Client: Which surface of the target does this nanobody cover?

The target is Mak3, the catalytic subunit of the Coemansia N-terminal acetyltransferase C complex, possibly just one domain: MASTDIFEYRIYEKESDLEPAMALIDQDLSEPYSIYTYRYFVQQWPNLCILAFNKQADKCIGVIICKLEPHKTNANEYFGVNKTVLNRGYIGMVAVDPQYRKQGVGSSLVMQALDAMKKQGADEVLSERC

The starting nanobody is: QVQLQESGGGLVQAGGSLRLSCAAAGRSISDYITGWFRQAPGKEREFVGTMGPGDGSTYYADSVKGRFIISRDNAKNTVYLQMNSLKPEDTAVYYCAAVRYEPRRNIYYIYWGQGTQVTVSS

A model of the two together, with the target as the first chain:
């Protein structure tokens, strides 16, 4: 029998999702982010915050946290009062449980988050300096 | 910068197989996170699977796991999607995607192919 990685991905849905996400991200940091930093992302862009689970263990083993914000540009100044607005996506945080690295979880989180941001109109995606 | 071109789509009977190719030009595809997505008429684009850069760890959506296989031929600068045991529900336009994070510019570069149609008849 070869039971392999049974991973499931879903977006952030509720405050209790935040605890496992924070645990994954904070373990890789010398100084953890405040709860208010996490809430800033997940309350405004819950559908851009994706969790990965090991289904058998019911354990969160990966997370990506993103935002999508308008960015003003000078492209259409000859129309007067309105400027062209571009949408910029930001990947703020990404973490994968060390026991599950090199199994495609990180790549899958990035790929799915970028797809979600592009579906919502992102023109470009950057890393947030968190 | 990379340019992606899918090929290999077509009409196939349920239970059949098809191999899609995603040929890359401009840069080595092994430097990118690559992936496959699909979109059926009237539905949202759906993740199919991904392959990481370098040695290429893979992950697949549950709906295709065990039936679809992503592979890469670095010499041909091409990523493949082998689709086996095809079902009518697999009918969709299939897109390949490539992603690279560039630390010096702090930007994720995202490239999409134009898509290739796969139709699975019952």
């Amino acid at each position: 029998m070869a039971s392999t990685d049974i991973f499931e991905y879903r977006i952030y849905e509720k405050e209790s999702d935040l605890e496992p996400a924070m645990a994954l991200i904070d373990q890789d940091l010398s100084e953890p982010y405040s709860i208010y930093t996490y809430r800033y992302f997940v309350q405004q862009w819950p559908n851009l915050c994706i969790l990965a689970f090991n289904k058998q263990a019911d354990k969160c083993i990966g997370v990506i946290i993103c935002k999508l914000e308008p960015h003003k540009t000078n492209a259409n100044e000859y129309f007067g009062v309105n400027k062209t607005v571009l949408n910029r996506g930001y990947i703020g945080m990404v973490a994968v449980d060390p026991q599950y690295r090199k199994q495609g979880v990180g790549s899958s989180l990035v790929m799915q988050a970028l797809d979600a941001m592009k579906k919502q109109g992102a023109d470009e995606v950057l890393s947030e300096r968190c | 910068q990379v340019q992606l071109q899918e090929s290999g789509g077509g009409l196939v009977q349920a239970g059949g197989s098809l191999r899609l190719s995603c040929a890359a030009a401009g840069r080595s595809i092994s430097d990118y996170i690559t992936g496959w997505f699909r979109q059926a008429p009237g539905k949202e684009r759906e993740f199919v699977g991904t392959m990481g850069p370098g040695d290429g760890s893979t992950y697949y959506a549950d709906s295709v796991k065990g039936r679809f296989i992503i592979s890469r031929d670095n010499a041909k600068n091409t990523v493949y999607l082998q689709m086996n045991s095809l079902k009518p529900e697999d009918t969709a336009v299939y897109y390949c995607a490539a992603v690279r994070y560039e630390p010096r510019r702090n930007i994720y570069y995202i490239y999409w192919g134009q898509g290739t149609q796969v139709t699975v008849s019952s």

Consultant: It covers a helix running through target S107, M111 and D115, a strand carrying V125 to S127, and an N-terminal patch around D5 and Y9. Numbering is sequential along each chain, without an antibody scheme. All structures and outcomes here are computed predictions, and none has been measured.

Client: Each trial is compared with the reference, the best design so far. What about N106T in CDR3? The asparagine touches target S127 and hydrogen-bonds to its backbone through both side chain and main chain.

Consultant: The predicted effect is negative. Threonine keeps only the main-chain bond, probably because its short, branched side chain cannot reach where the amide does.

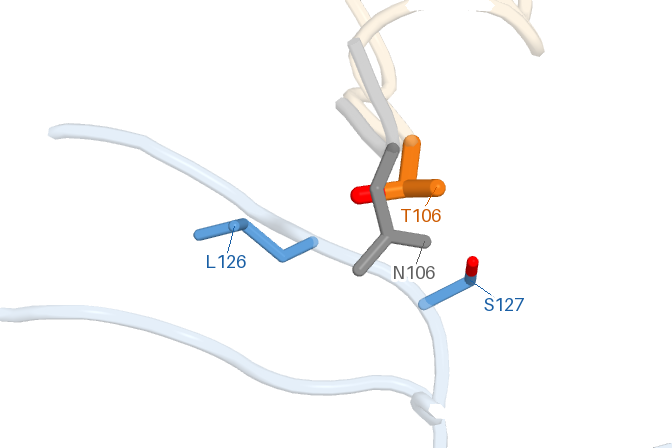
N106T beside target L126 and S127, with the old side chain gray, the new one orange and target residues blue. The close-ups each come from a single predicted structure, whose polar contacts are dashed; the discussion ignores those that don't recur across predictions.

Client: How does G52S in CDR2 fare? The glycine only grazes target S107.

Consultant: It ranks higher and becomes the reference. The new hydroxyl hydrogen-bonds to target S107, which may help in this setting while adding little bulk beside the helix.

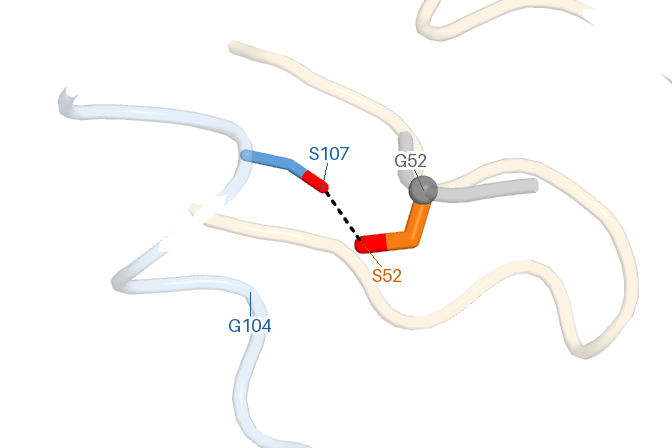
G52S with target G104 and S107.

Client: Binder Y101, in CDR3, rests against target S127. What does Y101N do?

Consultant: This design is expected to be a much weaker binder. Asparagine just brushes target S127 and R129, and distant contacts shift, with binder Y59 losing its bond to target F7. The ring may supply packing that a small amide cannot.

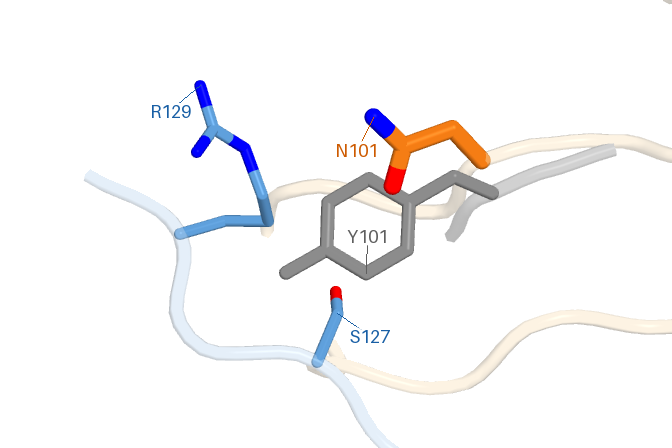
Y101N with target S127 and R129.

Client: And Y108W in CDR3? The tyrosine lies against target I91, V110, L114 and V125 to S127, with a backbone bond to V125.

Consultant: The predicted effect is positive, and the substitution is carried forward. Tryptophan keeps the hydrophobic contacts and backbone bond, and adds a hydrogen bond to target S127. Its larger ring probably fills this nonpolar space between helix and strand more completely.

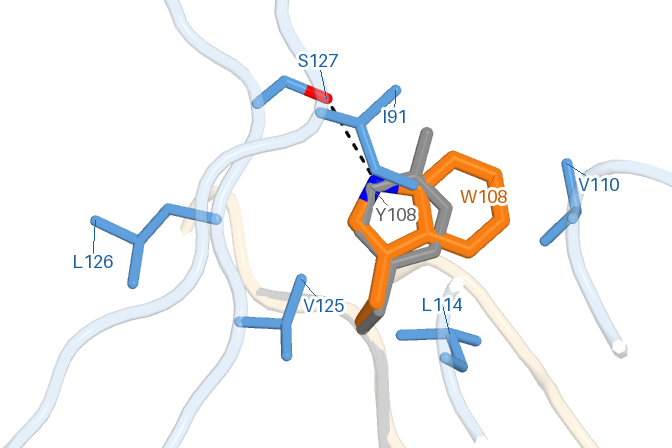
Y108W among target I91, V110, L114, V125, L126 and S127.

Client: Its neighbour, binder I107, scarcely reaches target V125. What happens with I107M?

Consultant: The ranking is essentially unchanged, so isoleucine stays. Methionine only skims target E124, V125 and L126, suggesting that the flexible chain finds no pocket to occupy.

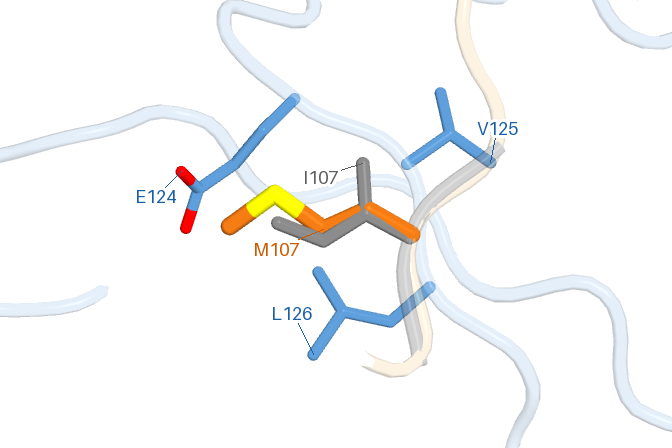
I107M near target E124, V125 and L126.

Client: What about N106W? In this reference, the asparagine touches target S127 and bonds to its backbone.

Consultant: It ranks lower. Tryptophan makes a main-chain bond to target S127, but the side-chain bond and packing disappear. Extra bulk appears to be a poor replacement for a well-placed amide.

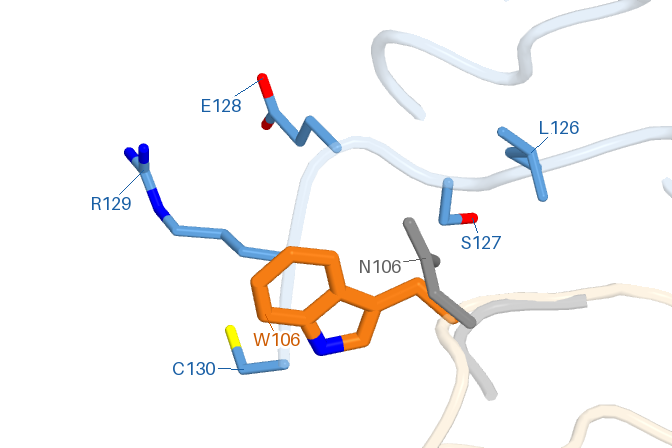
N106W alongside target L126 through C130.

Client: How does Y101D compare, replacing the ring that meets target S127?

Consultant: The predicted effect is strongly negative. Aspartate has no lasting target contact, and binder N106 trades its side-chain bond to target S127 for a main-chain one. The tyrosine may help position CDR3, a job a short, charged residue would do poorly.

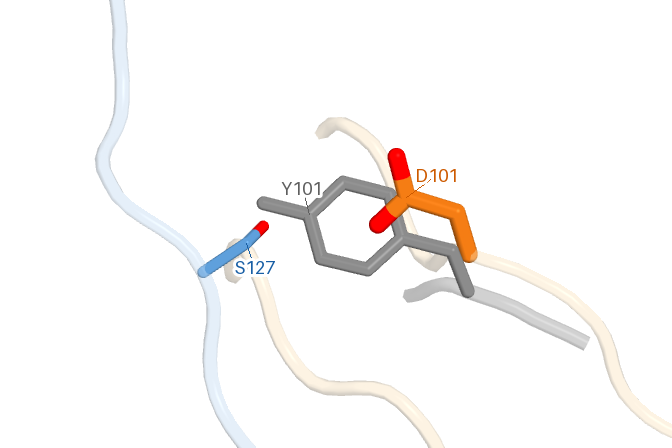
Y101D with target S127.

Client: Binder S52 hydrogen-bonds to target S107. What comes of S52Q?

Consultant: It ranks far lower. Glutamine keeps that bond and reaches target G104, but binder I33, T50 and S57 lose their respective contacts with target V110, M111 and K102. Despite small gains elsewhere, the longer chain seems to unsettle the fit against the helix.

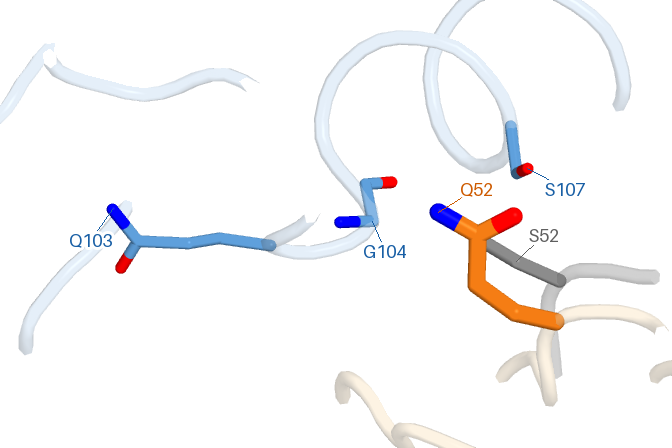
S52Q with target Q103, G104 and S107.

Client: What if Y101G removes the side chain lying against target S127 altogether?

Consultant: A much weaker binder is expected. Glycine holds no consistent contact with the target. Losing one modest contact hardly explains such a drop, so I infer that the ring also supports the loop's shape.

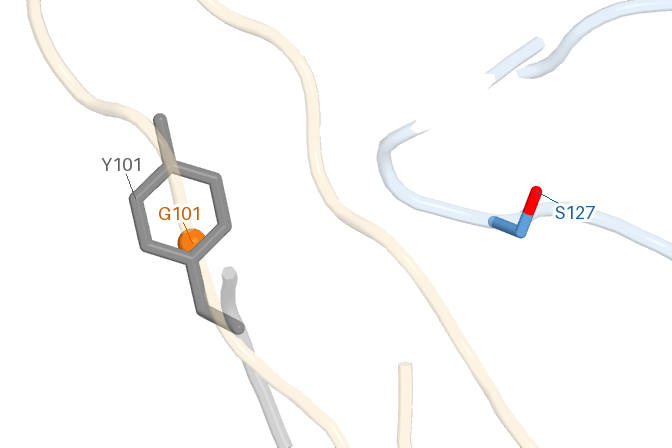
Y101G with target S127.

Client: And N106S, which replaces the amide bonded to the backbone of target S127 with a hydroxyl?

Consultant: The predicted effect is negative. Like threonine and tryptophan, serine makes only a main-chain bond there. Polarity alone seems insufficient without asparagine's reach and geometry.

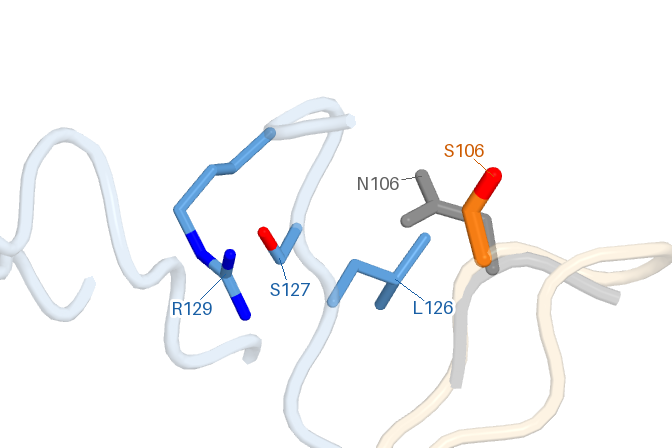
N106S near target L126, S127 and R129.

Client: In CDR2, binder S57 bonds to the backbone of target K102 and touches Q103. What does S57D change?

Consultant: It ranks about level, and serine stays. Aspartate lies against both target residues, losing the hydrogen bond without forming a salt bridge to the lysine. The added contact may offset the loss.

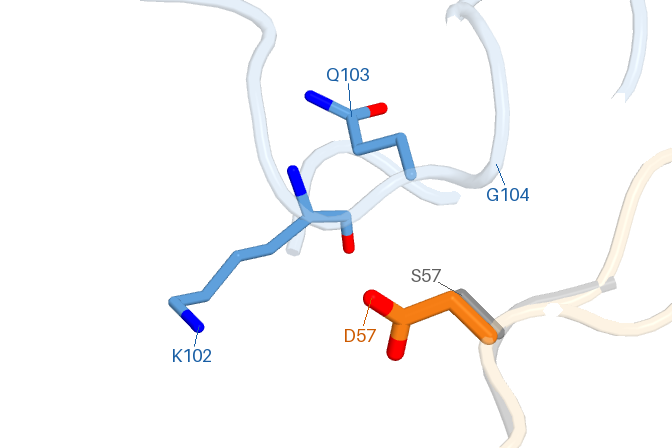
S57D beside target K102, Q103 and G104.

Client: Binder Y59, also in CDR2, contacts target F7, Y9 and S108 and bonds to the F7 backbone. How about Y59T?

Consultant: This is expected to be a stronger binder, and it becomes the reference. Threonine hydrogen-bonds to target D5 and Y9 and still touches the Y9 ring. The backbone of binder Y60 also bonds to target D5, while binder D62 regains a salt bridge with target K55. A smaller polar residue may let this stretch settle against the N-terminal patch.

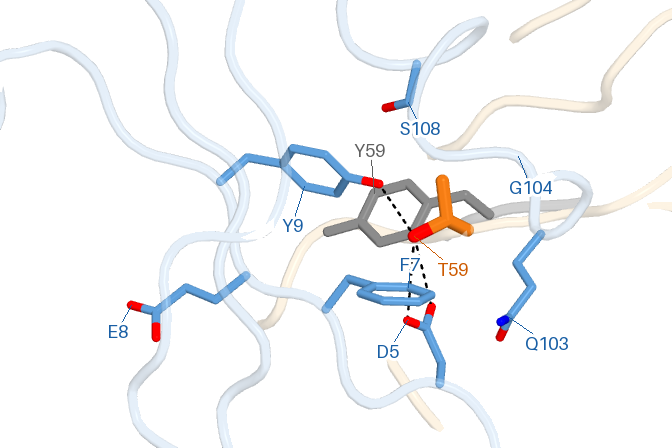
Y59T with target D5, F7, E8, Y9, Q103, G104 and S108.

Client: With that threonine bonded to target D5 and Y9, what does T59Q do?

Consultant: The predicted effect is neutral, so threonine remains. Glutamine loses the bond to target D5 but keeps the one to Y9, bonds to the Q103 backbone and touches F7, G104, V105 and S108. These arrangements appear to be worth about the same.

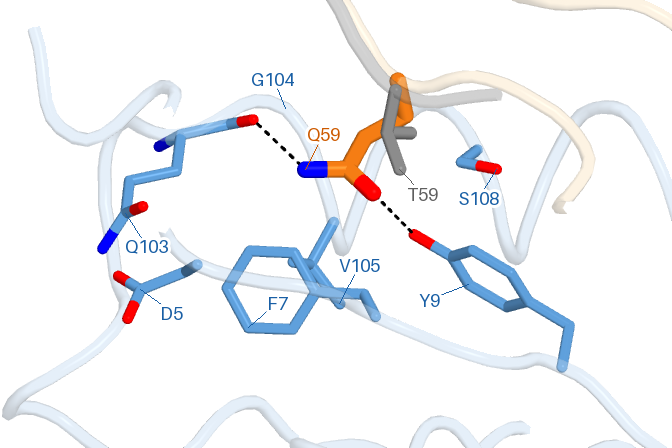
T59Q among target D5, F7, Y9, Q103, G104, V105 and S108.

Client: Binder T34, in CDR1, makes only glancing contact with target M111. What about T34A?

Consultant: The ranking hardly moves, and the substitution is not kept. Alanine is just as marginal against target M111. A salt bridge appears between binder E44 and target K119, with no evident benefit.

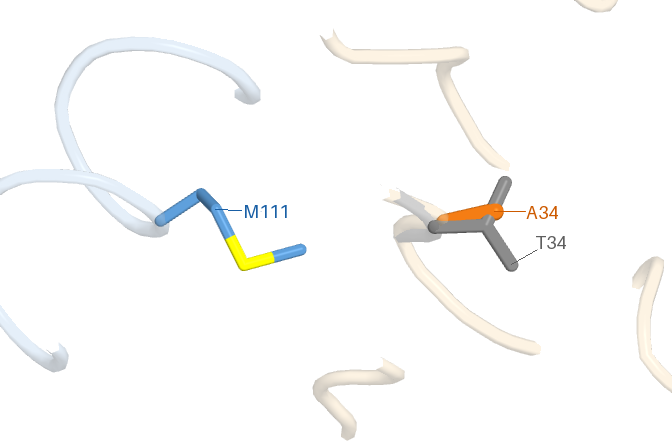
T34A near target M111.

Client: How does I107L fare? The isoleucine now lightly brushes target E124 and V125.

Consultant: It is expected to bind about as well, leaving the reference in place. Leucine makes fuller contact with target E124 and L126. Together with the methionine result, this suggests that the exact hydrophobic shape matters little here.

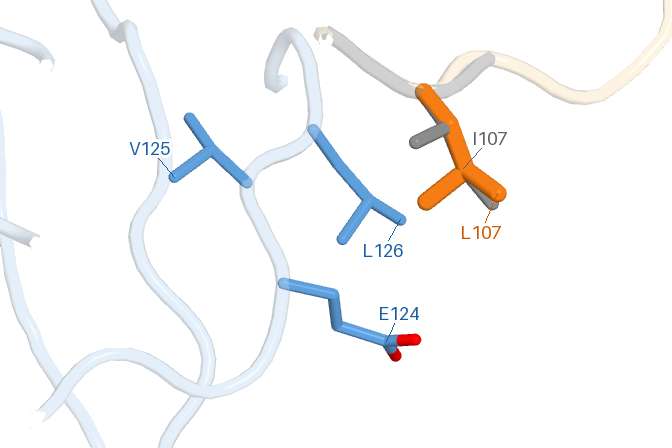
I107L with target E124, V125 and L126.

Client: What about T59N, again replacing the threonine that bonds to target D5 and Y9?

Consultant: It ranks alongside the reference, which stays. Asparagine bonds to target Y9 and the Q103 backbone, while binder positions 59 and 60 lose their bonds to target D5. Threonine, glutamine and asparagine all hydrogen-bond to target Y9, which may be their useful common feature.

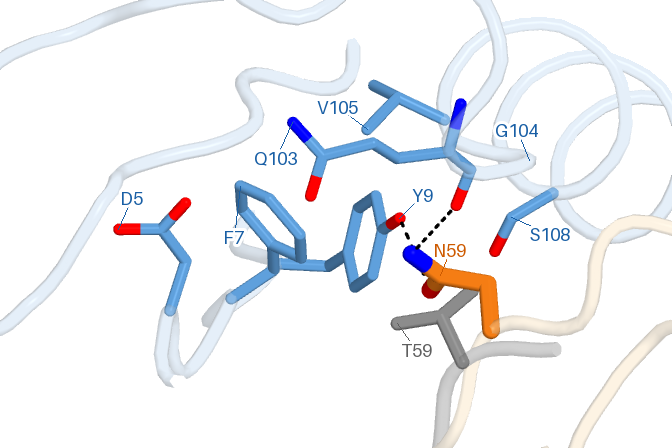
T59N among target D5, F7, Y9, Q103, G104, V105 and S108.

Client: Binder S52 still bonds to target S107. What happens on reverting it with S52G?

Consultant: There is no clear predicted effect, and serine is retained. Glycine gives up the bond and only grazes target S107. Serine's earlier advantage may therefore depend on the surrounding design, which has since changed at positions 59 and 108, though the contacts do not show why.

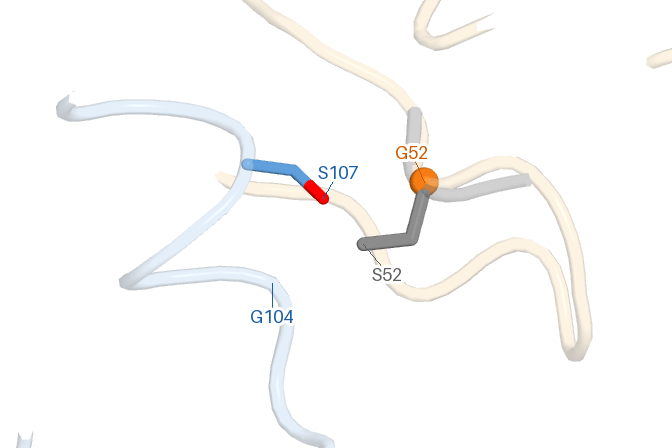
S52G with target G104 and S107.

Client: Which design comes out best overall?

Consultant: The one carrying G52S, Y59T and Y108W ranks far higher than the start, and its interface is confidently predicted. Its sequence is: QVQLQESGGGLVQAGGSLRLSCAAAGRSISDYITGWFRQAPGKEREFVGTMSPGDGSTTYADSVKGRFIISRDNAKNTVYLQMNSLKPEDTAVYYCAAVRYEPRRNIWYIYWGQGTQVTVSS

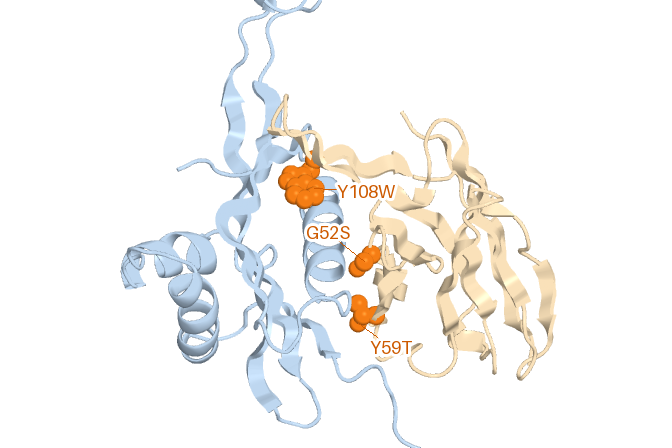
The whole final complex, with the target pale blue, the binder pale orange and the side chains changed by G52S, Y59T and Y108W as orange spheres.

Client: So what does this target want from a binder?

Consultant: The predictions favor a hydrophobic centre with well-placed polar contacts around it. Binder I33, F37, T50, A97 and V99 gather around target M111, and framework R45 forms a salt bridge with target D115, although no trial probes these positions. Beside them, position 108 prefers tryptophan to tyrosine for the space lined by target I91, V110, L114 and V125.

Elsewhere in CDR3, the predictions favor keeping N106, whose amide reaches the backbone of target S127, and Y101, which seems to matter more than its sparse contacts suggest. In CDR2, they favor a non-aromatic polar residue at 59 that can bond to target Y9, and a small residue such as serine at 52. The substitutions tried at binder positions 34, 57 and 107 make little difference.

They argue against a long side chain like glutamine at binder position 52, against swapping the ring at 101 for a small residue, and against giving up the amide at 106.